# Exploring a minibinder for an MTH1187 family thiamine-binding protein

The target, an MTH1187 family thiamine-binding protein from Ruania: MLLAFSIAPLGAGESVTDAVADAVAIVRESGLPYRLDSMFTTVEGDWEEVFAVVRRASDVLTARGHRVSLVMKADIRAGRTGELTGKVTRVQDELDRREGEH

The starting binder, 80 residues long: NKNKFKMKPEPEKPGGKNIEDFKMTVTVEVELLPVDKKDGKGEKENEKALEKIPDKMKKAYDKFIKEAKKELEEEEKKKQ

Structure prediction before any mutation:
Amino acid sequence: MLLAFSIAPLGAGESVTDAVADAVAIVRESGLPYRLDSMFTTVEGDWEEVFAVVRRASDVLTARGHRVSLVMKADIRAGRTGELTGKVTRVQDELDRREGEH
Amino acid sequence: NKNKFKMKPEPEKPGGKNIEDFKMTVTVEVELLPVDKKDGKGEKENEKALEKIPDKMKKAYDKFIKEAKKELEEEEKKKQ
């Protein structure tokens, strides 16, 4: 599964940066392949792995007393679970090869 | 003061000949409640909302896979 998600405290004002940093730390600690974007964090893994990250990031923010907005988009292809992770890796390797430079 | 929950599965039905040509995109929007450290108010509602995400997504996926396999079987019969 490839999941792009955005998680933010509602009405937090200037404390949003700290909350986002806590959520990003959870993603990094998971050991899953991830990418940070200005609007979304993308995580790759099995369904169980990906949703464990989302749940933990959510719990950290709500436990701080925040009301939390969670928005996500999952790209799911028909096929075997293990192949979803392998296919994304193969596509990334192919794109790197097409660049021709390091 | 309750969880907001919206999920929209969007299966794609390309004219592909392999199961891997079928894909589904799922969009989810959830609002979670603050959890009160003293009494844990909000935690149970948040847990139910967060559990709905994988549960409903799995049901949509299982339906999508079943329909995709049926479509591929029908395409095979038309080739004869």
């Amino acid at each position: 599964m490839l999941l792009a998600f955005s998680i933010a405290p509602l009405g937090a004002g200037e404390s949003v940066t700290d909350a986002v940093a806590d959520a990003v730390a959870i993603v990094r600690e998971s050991g899953l392949p991830y990418r940070l974007d200005s609007m979304f964090t993308t995580v790759e893994g099995d369904w169980e792995e990906v949703f464990a990250v989302v749940r933990r990031a959510s719990d950290v923010l709500t436990a701080r007393g925040h009301r939390v907005s969670l928005v996500m988009k999952a790209d799911i292809r028909a096929g075997r679970t293990g192949e979803l992770t392998g296919k994304v890796t193969r596509v990334q390797d192919e794109l790197d090869r097409r660049e021709g430079e390091h | 003061n309750k969880n907001k929950f919206k999920m929209k599965p969007e299966p794609e039905k390309p004219g592909g000949k392999n199961i891997e040509d079928f894909k589904m995109t799922v969009t989810v929007e959830v609002e979670l409640l603050p959890v009160d450290k003293k009494d844990g108010k909000g935690e149970k509602e948040n847990e139910k909302a967060l559990e709905k995400i994988p549960d409903k997504m799995k049901k949509a996926y299982d339906k999508f896979i079943k329909e995709a396999k049926k479509e591929l079987e029908e395409e095979e019969k038309k080739k004869q």

The site centres on the target's strand from Val68 to Ile76, which pairs with the binder's second strand through backbone hydrogen bonds. Alongside, the binder's helix lies against a target helix bearing Trp47, Phe51 and Arg55. All structures and outcomes here come from a prediction model, not from laboratory measurement.

Each step makes one or more replacements in the running best, initially the starting binder, and is compared with it.

## Step 1: isoleucine 19 to leucine

This replacement leaves the prediction level and is not kept. Both side chains rest against the target's Ala78, so this loop position seems indifferent to their branching.

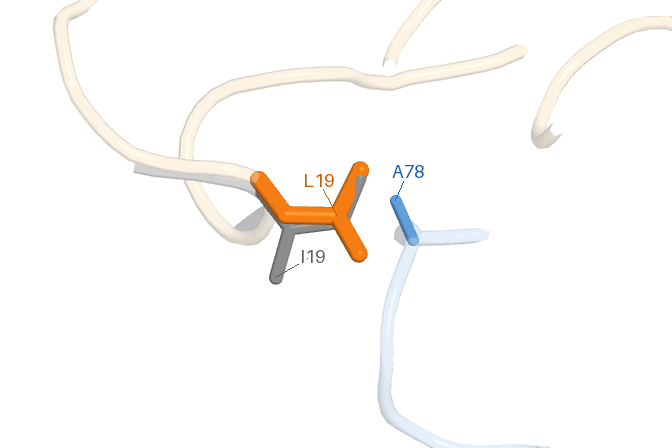
Isoleucine 19 to leucine beside target Ala78, with the old side chain gray, the new one orange and target residues blue. In every panel, a dashed line is a polar contact in that particular model; the text goes by what most predictions agree on, which may be fewer bonds.

## Step 2: phenylalanine 22 to glutamine, methionine 24 to leucine, glutamate 47 to aspartate

The three together make no predicted difference and are dropped. The binder loses its backbone hydrogen bond from position 22 to target Ala78 but keeps the one from 24 to target Ile76. Its Asp47 forms a salt bridge with target Arg55, though close to the target's similarly charged Asp59. Gains and losses may cancel.

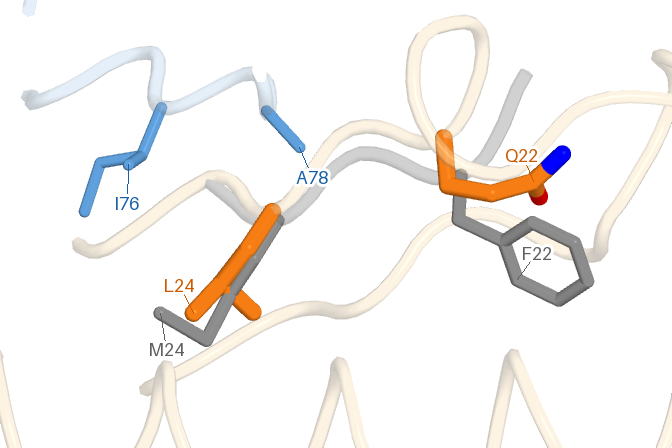
Methionine 24 to leucine and phenylalanine 22 to glutamine, with target Ile76 and Ala78.

## Step 3: proline 54 to lysine

The design comes out ahead in the prediction and becomes the running best. Like proline, lysine touches the target's Phe51, but it also reaches the target's Glu48 to form a salt bridge. Removing proline may additionally regularize the binder's helix. Other contacts shift too: binder Glu47 pairs with target Arg55, while binder Asn1 loses its hydrogen bond to target Arg67.

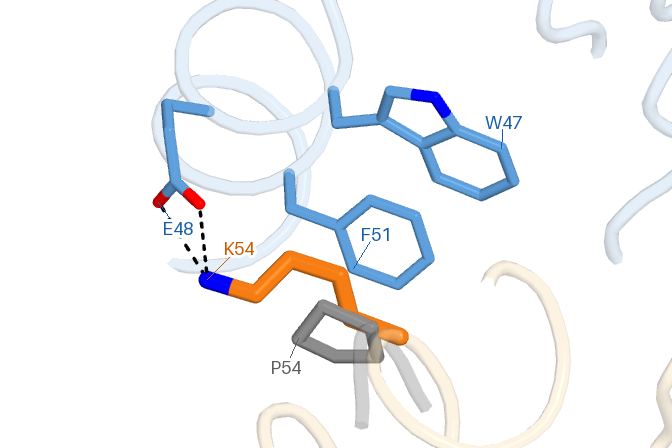
Proline 54 to lysine, with target Trp47, Glu48 and Phe51.

## Step 4: lysine 23 to glutamine, valine 26 to leucine, methionine 57 to alanine

These replacements are predicted to stabilize the complex, and all three join the running best. On the binder's strand, Lys23 puts a positive charge beside the target's Arg77, whereas neutral glutamine hydrogen-bonds to both Arg77 and neighbouring Asp75. Binder Leu26 preserves the backbone bond to target Ala74. In the binder's helix, Ala57 still touches target Trp47 but gives up Phe51 and Ala74. Relief of repulsion is a plausible explanation, although no replacement is tested alone.

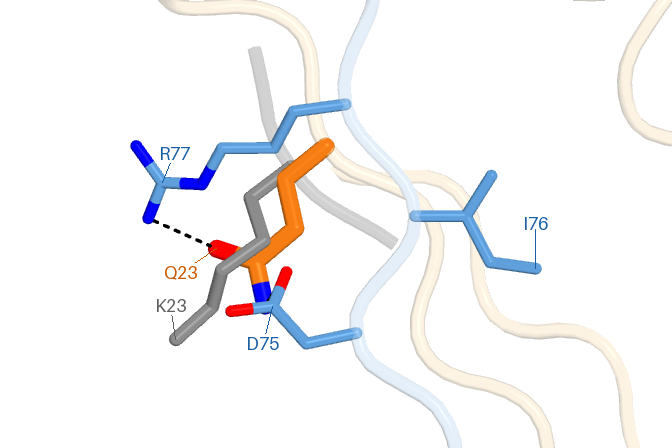
Lysine 23 to glutamine, with target Asp75, Ile76 and Arg77.

## Step 5: valine 30 to isoleucine

Predicted binding holds steady, so valine stays. Both residues suit a strand, hydrogen-bond to the backbone of target Leu70 and nestle against that residue. The extra carbon finds no new partner.

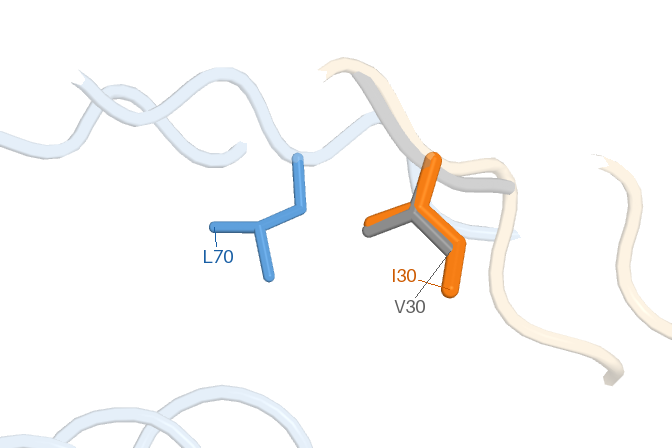
Valine 30 to isoleucine, with target Leu70.

## Step 6: isoleucine 19 to leucine, valine 30 to isoleucine, tyrosine 61 to tryptophan

This combination ties in the prediction and is set aside. The two aliphatic replacements preserve their contacts. In the binder's helix, Tyr61 lies against target Trp47 and Ile76 and hydrogen-bonds to the backbone of target Ala78. Tryptophan loses that bond but spreads onto the target's Arg77 and Ala78.

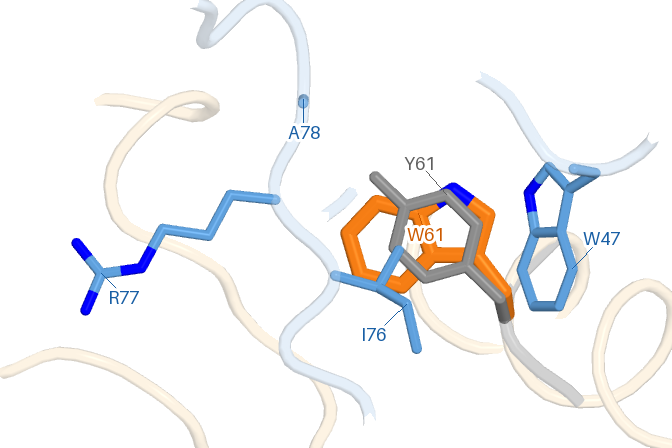
Tyrosine 61 to tryptophan, with target Trp47, Ile76, Arg77 and Ala78.

## Step 7: threonine 25 to isoleucine, glutamate 47 to alanine, tyrosine 61 to tryptophan

The set is expected neither to help nor to hurt, and is not adopted. Binder Ile25 extends its contact from target Lys73 to Asp75, and binder Trp61 behaves as before. Alanine removes the binder's salt bridge to target Arg55, suggesting that this pairing is dispensable or compensated for.

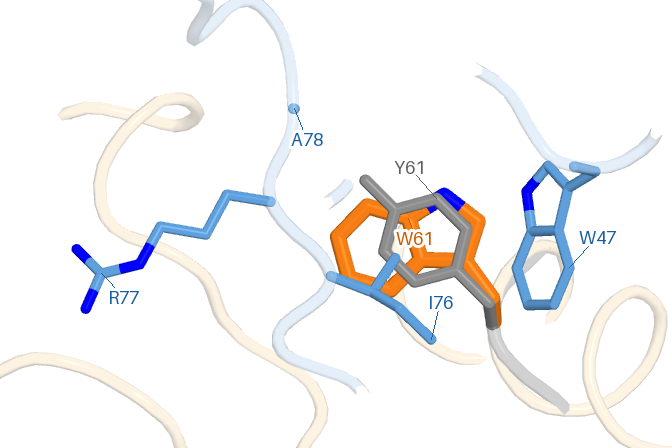
Tyrosine 61 to tryptophan amid target Trp47, Ile76, Arg77 and Ala78.

## Step 8: threonine 25 to isoleucine

Alone, this replacement has no appreciable predicted effect, and threonine remains. Isoleucine again touches target Lys73 and Asp75, but binder Gln23 loses its hydrogen bond to target Arg77. Extra hydrophobic surface seems to offer little beside these charged residues.

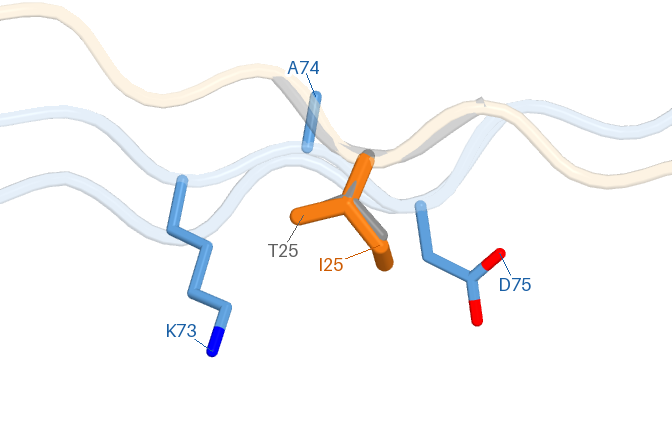
Threonine 25 to isoleucine, with target Lys73, Ala74 and Asp75.

## Step 9: valine 28 to phenylalanine

This design comes out behind in the prediction and is discarded. The ring keeps valine's contacts with target Met72 and also reaches target Phe51 and Ala74. However, the binder's Met24, Leu32 and Ile53 lose side-chain contact with the target's Ile76, Leu70 and Phe51, respectively. The bulky ring probably disturbs the fit of the surrounding hydrophobic core.

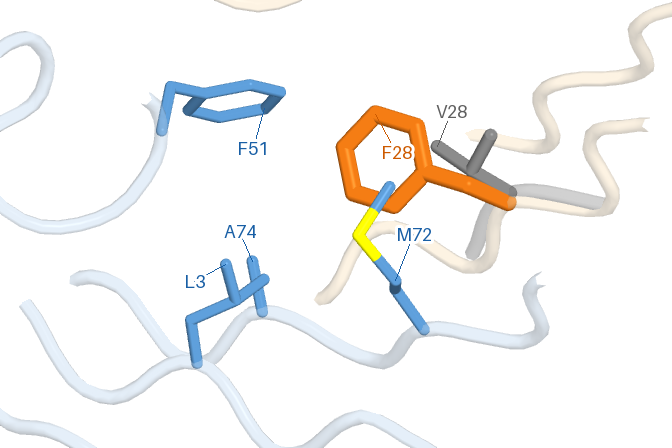
Valine 28 to phenylalanine, with target Leu3, Phe51, Met72 and Ala74.

## Step 10: glutamate 43 to aspartate

The prediction is essentially unchanged, so glutamate is retained. From the binder's helix, glutamate only grazes target Arg55. Aspartate forms a salt bridge with it but also approaches target Asp59, whose repulsion may offset the attraction.

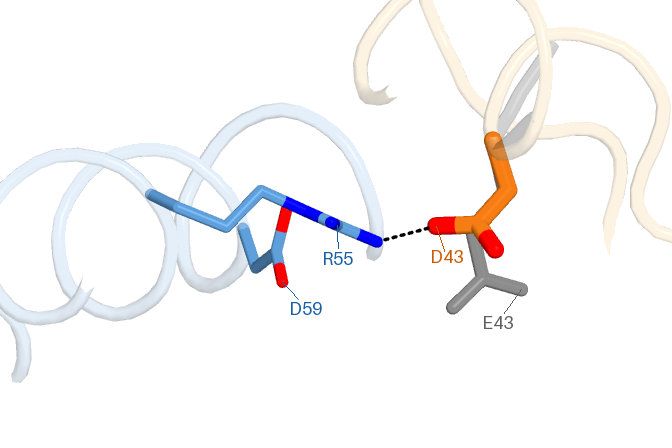
Glutamate 43 to aspartate, with target Arg55 and Asp59.

## Step 11: phenylalanine 5 to methionine, valine 30 to isoleucine, tyrosine 61 to tryptophan

The result is a predicted draw, and nothing carries forward. Position 5, in the binder's first strand, makes no lasting contact with the target either way. The binder's Ile30 and Trp61 repeat their earlier interactions.

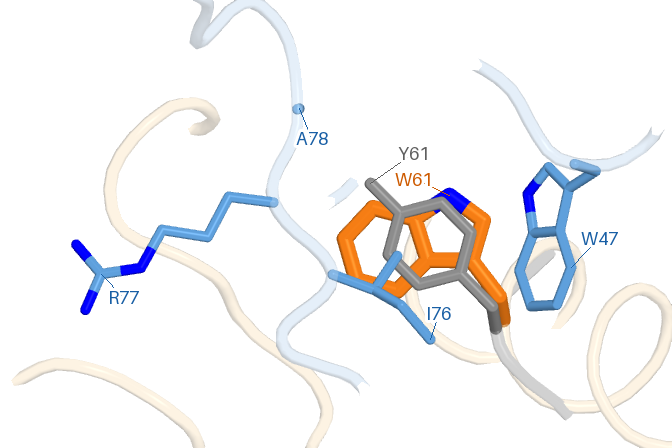
Tyrosine 61 to tryptophan near target Trp47, Ile76, Arg77 and Ala78.

## Step 12: glutamate 47 to alanine, tyrosine 61 to tryptophan, lysine 63 to alanine

Modelled binding stays about the same, as does the running best. Binder position 63 does not engage the target. With tryptophan again at 61, losing the salt bridge to target Arg55 once more carries no evident net cost.

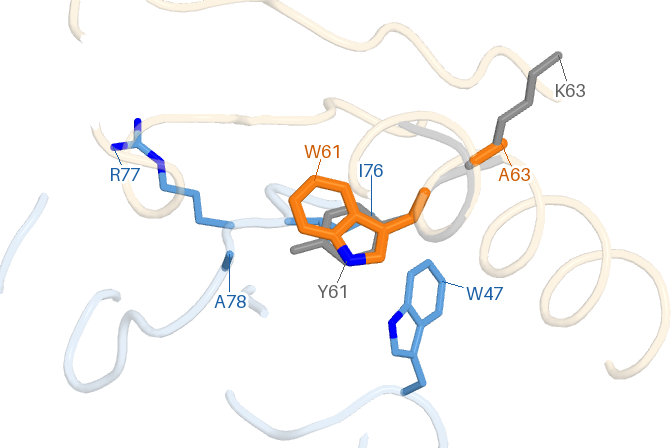
Tyrosine 61 to tryptophan and lysine 63 to alanine, with target Trp47, Ile76, Arg77 and Ala78.

## Step 13: glutamate 29 to leucine, tyrosine 61 to tryptophan, isoleucine 65 to leucine

These are predicted to leave the complex about as stable, and are not kept. On the binder's strand, Leu29 settles against target Val71, which glutamate only brushes. Binder Leu65 just reaches target Ala78, next to the binder's Trp61. The added hydrophobic contact brings no apparent benefit.

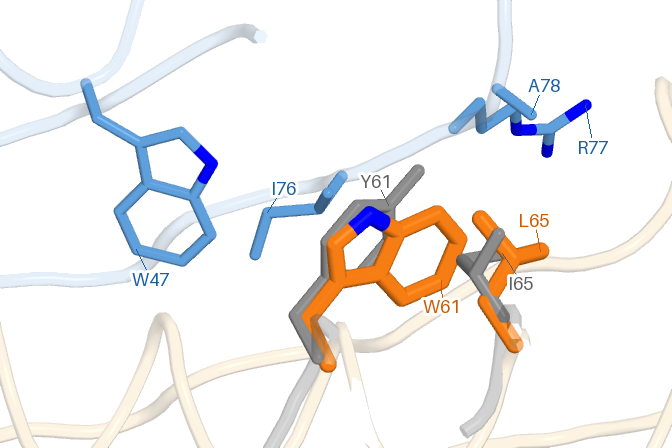
Tyrosine 61 to tryptophan and isoleucine 65 to leucine, with target Trp47, Ile76, Arg77 and Ala78.

## Step 14: threonine 27 to leucine, valine 28 to phenylalanine, proline 34 to tryptophan

The trio is predicted to destabilize the complex substantially and is rejected. Binder Leu27 gains contact with target Lys73, and binder Trp34 covers the same target loop as proline, Gly65 to Arg67. The core contacts lost in step 9 disappear again, implicating the binder's Phe28. The contacts do not explain the larger drop, though losing proline's rigidity could contribute.

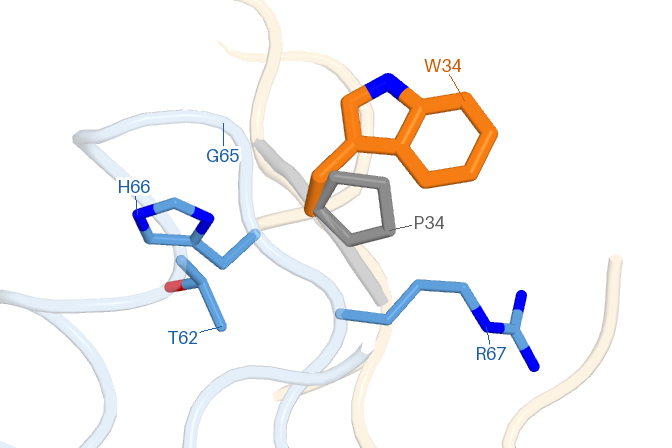
Proline 34 to tryptophan, with target Thr62, Gly65, His66 and Arg67.

## Step 15: leucine 33 to phenylalanine, lysine 58 to arginine, tyrosine 61 to tryptophan

This design draws level in the prediction and goes no further. Binder loop position 33 only skims the target either way, and Trp61 sits as before. Binder Arg58 keeps lysine's contact with target Trp47 and adds a salt bridge to target Glu48. That may be redundant, since binder Lys54 already pairs with Glu48 in the running best.

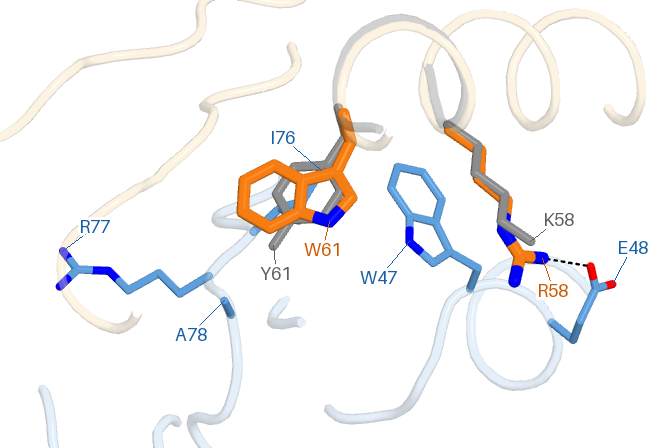
Tyrosine 61 to tryptophan and lysine 58 to arginine, with target Trp47, Glu48, Ile76, Arg77 and Ala78.

## Step 16: tyrosine 61 to tryptophan

By itself, tryptophan comes out even in the prediction, so tyrosine stays. Trading the hydrogen bond to target Ala78 for broader ring contact appears to be a fair exchange, consistent with every combination containing it.

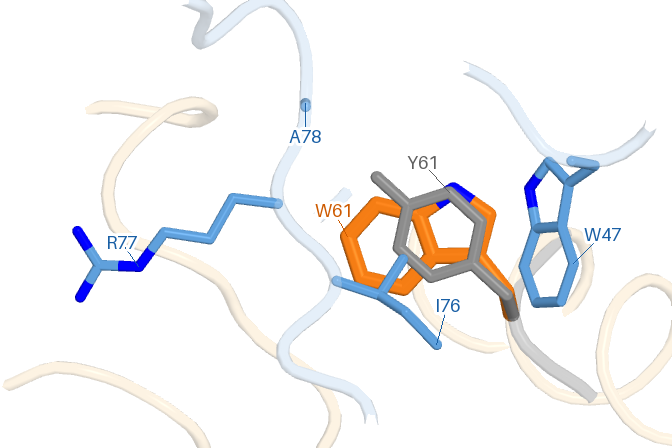
Tyrosine 61 to tryptophan beside target Trp47, Ile76, Arg77 and Ala78.

## Step 17: lysine 37 to leucine, leucine 50 to lysine, alanine 57 to valine

Together these are expected to hurt binding badly, and none is kept. Binder Leu37 leans on target Ala63, and binder Val57 still touches target Trp47. Binder Lys50 forms a salt bridge with target Asp59 but brings positive charge against target Arg55 and Phe51, where leucine offers a neutral surface. Binder Leu32 also loses side-chain contact with target Val68 and Leu70. Lysine is a reasonable suspect, but its effect is not isolated.

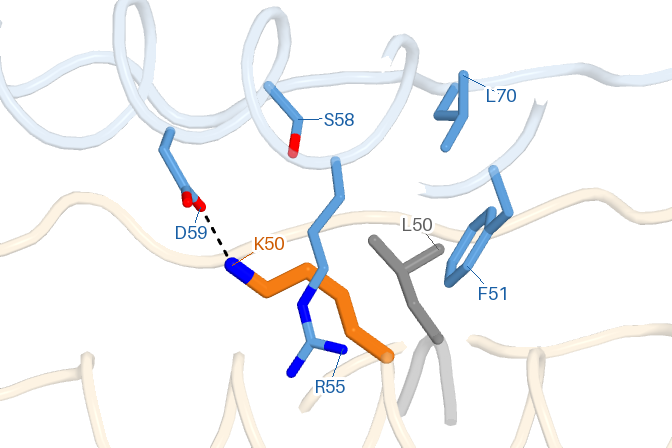
Leucine 50 to lysine, with target Phe51, Arg55, Ser58, Asp59 and Leu70.

## The resulting design

The overall best comes from step 4 and carries Gln23, Leu26, Lys54 and Ala57. It comes out ahead of the start, with a confidently predicted interface.

Its sequence: NKNKFKMKPEPEKPGGKNIEDFQMTLTVEVELLPVDKKDGKGEKENEKALEKIKDKAKKAYDKFIKEAKKELEEEEKKKQ

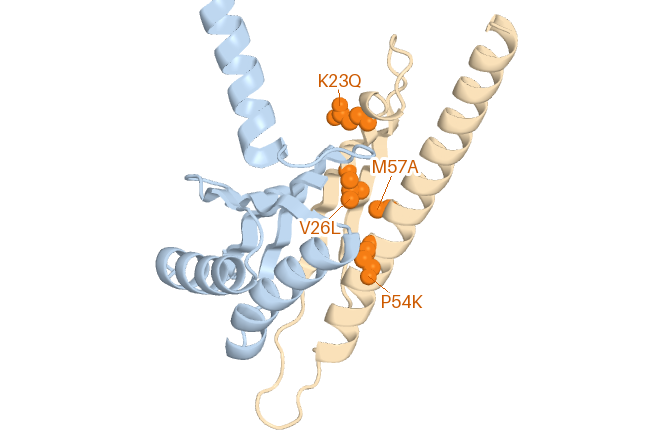
The final complex, with the target pale blue, the binder pale orange and side chains that differ from the start as orange spheres.

## What this target wants from a binder

The predictions favor a strand whose positions 24, 26, 28, 30 and 32 hydrogen-bond to the target's backbone from Ile76 back to Val68. These carry moderately sized hydrophobic side chains, with valine preferred to phenylalanine at 28. At binder position 23, neutral glutamine appears to suit the target's Asp75 and Arg77.

On the binder's helix, the predictions favor lysine over proline at 54, facing target Glu48. Ile53 covers target Phe51, alanine suffices at 57, and either tyrosine or tryptophan serves at 61, against target Trp47 and Ile76.

Avoid bulk at binder position 28. More tentatively, since the evidence comes from combined replacements, keep Pro34 and avoid positive charge at 50, beside target Arg55. Extra salt bridges and hydrophobic contacts around the rim bring little predicted gain.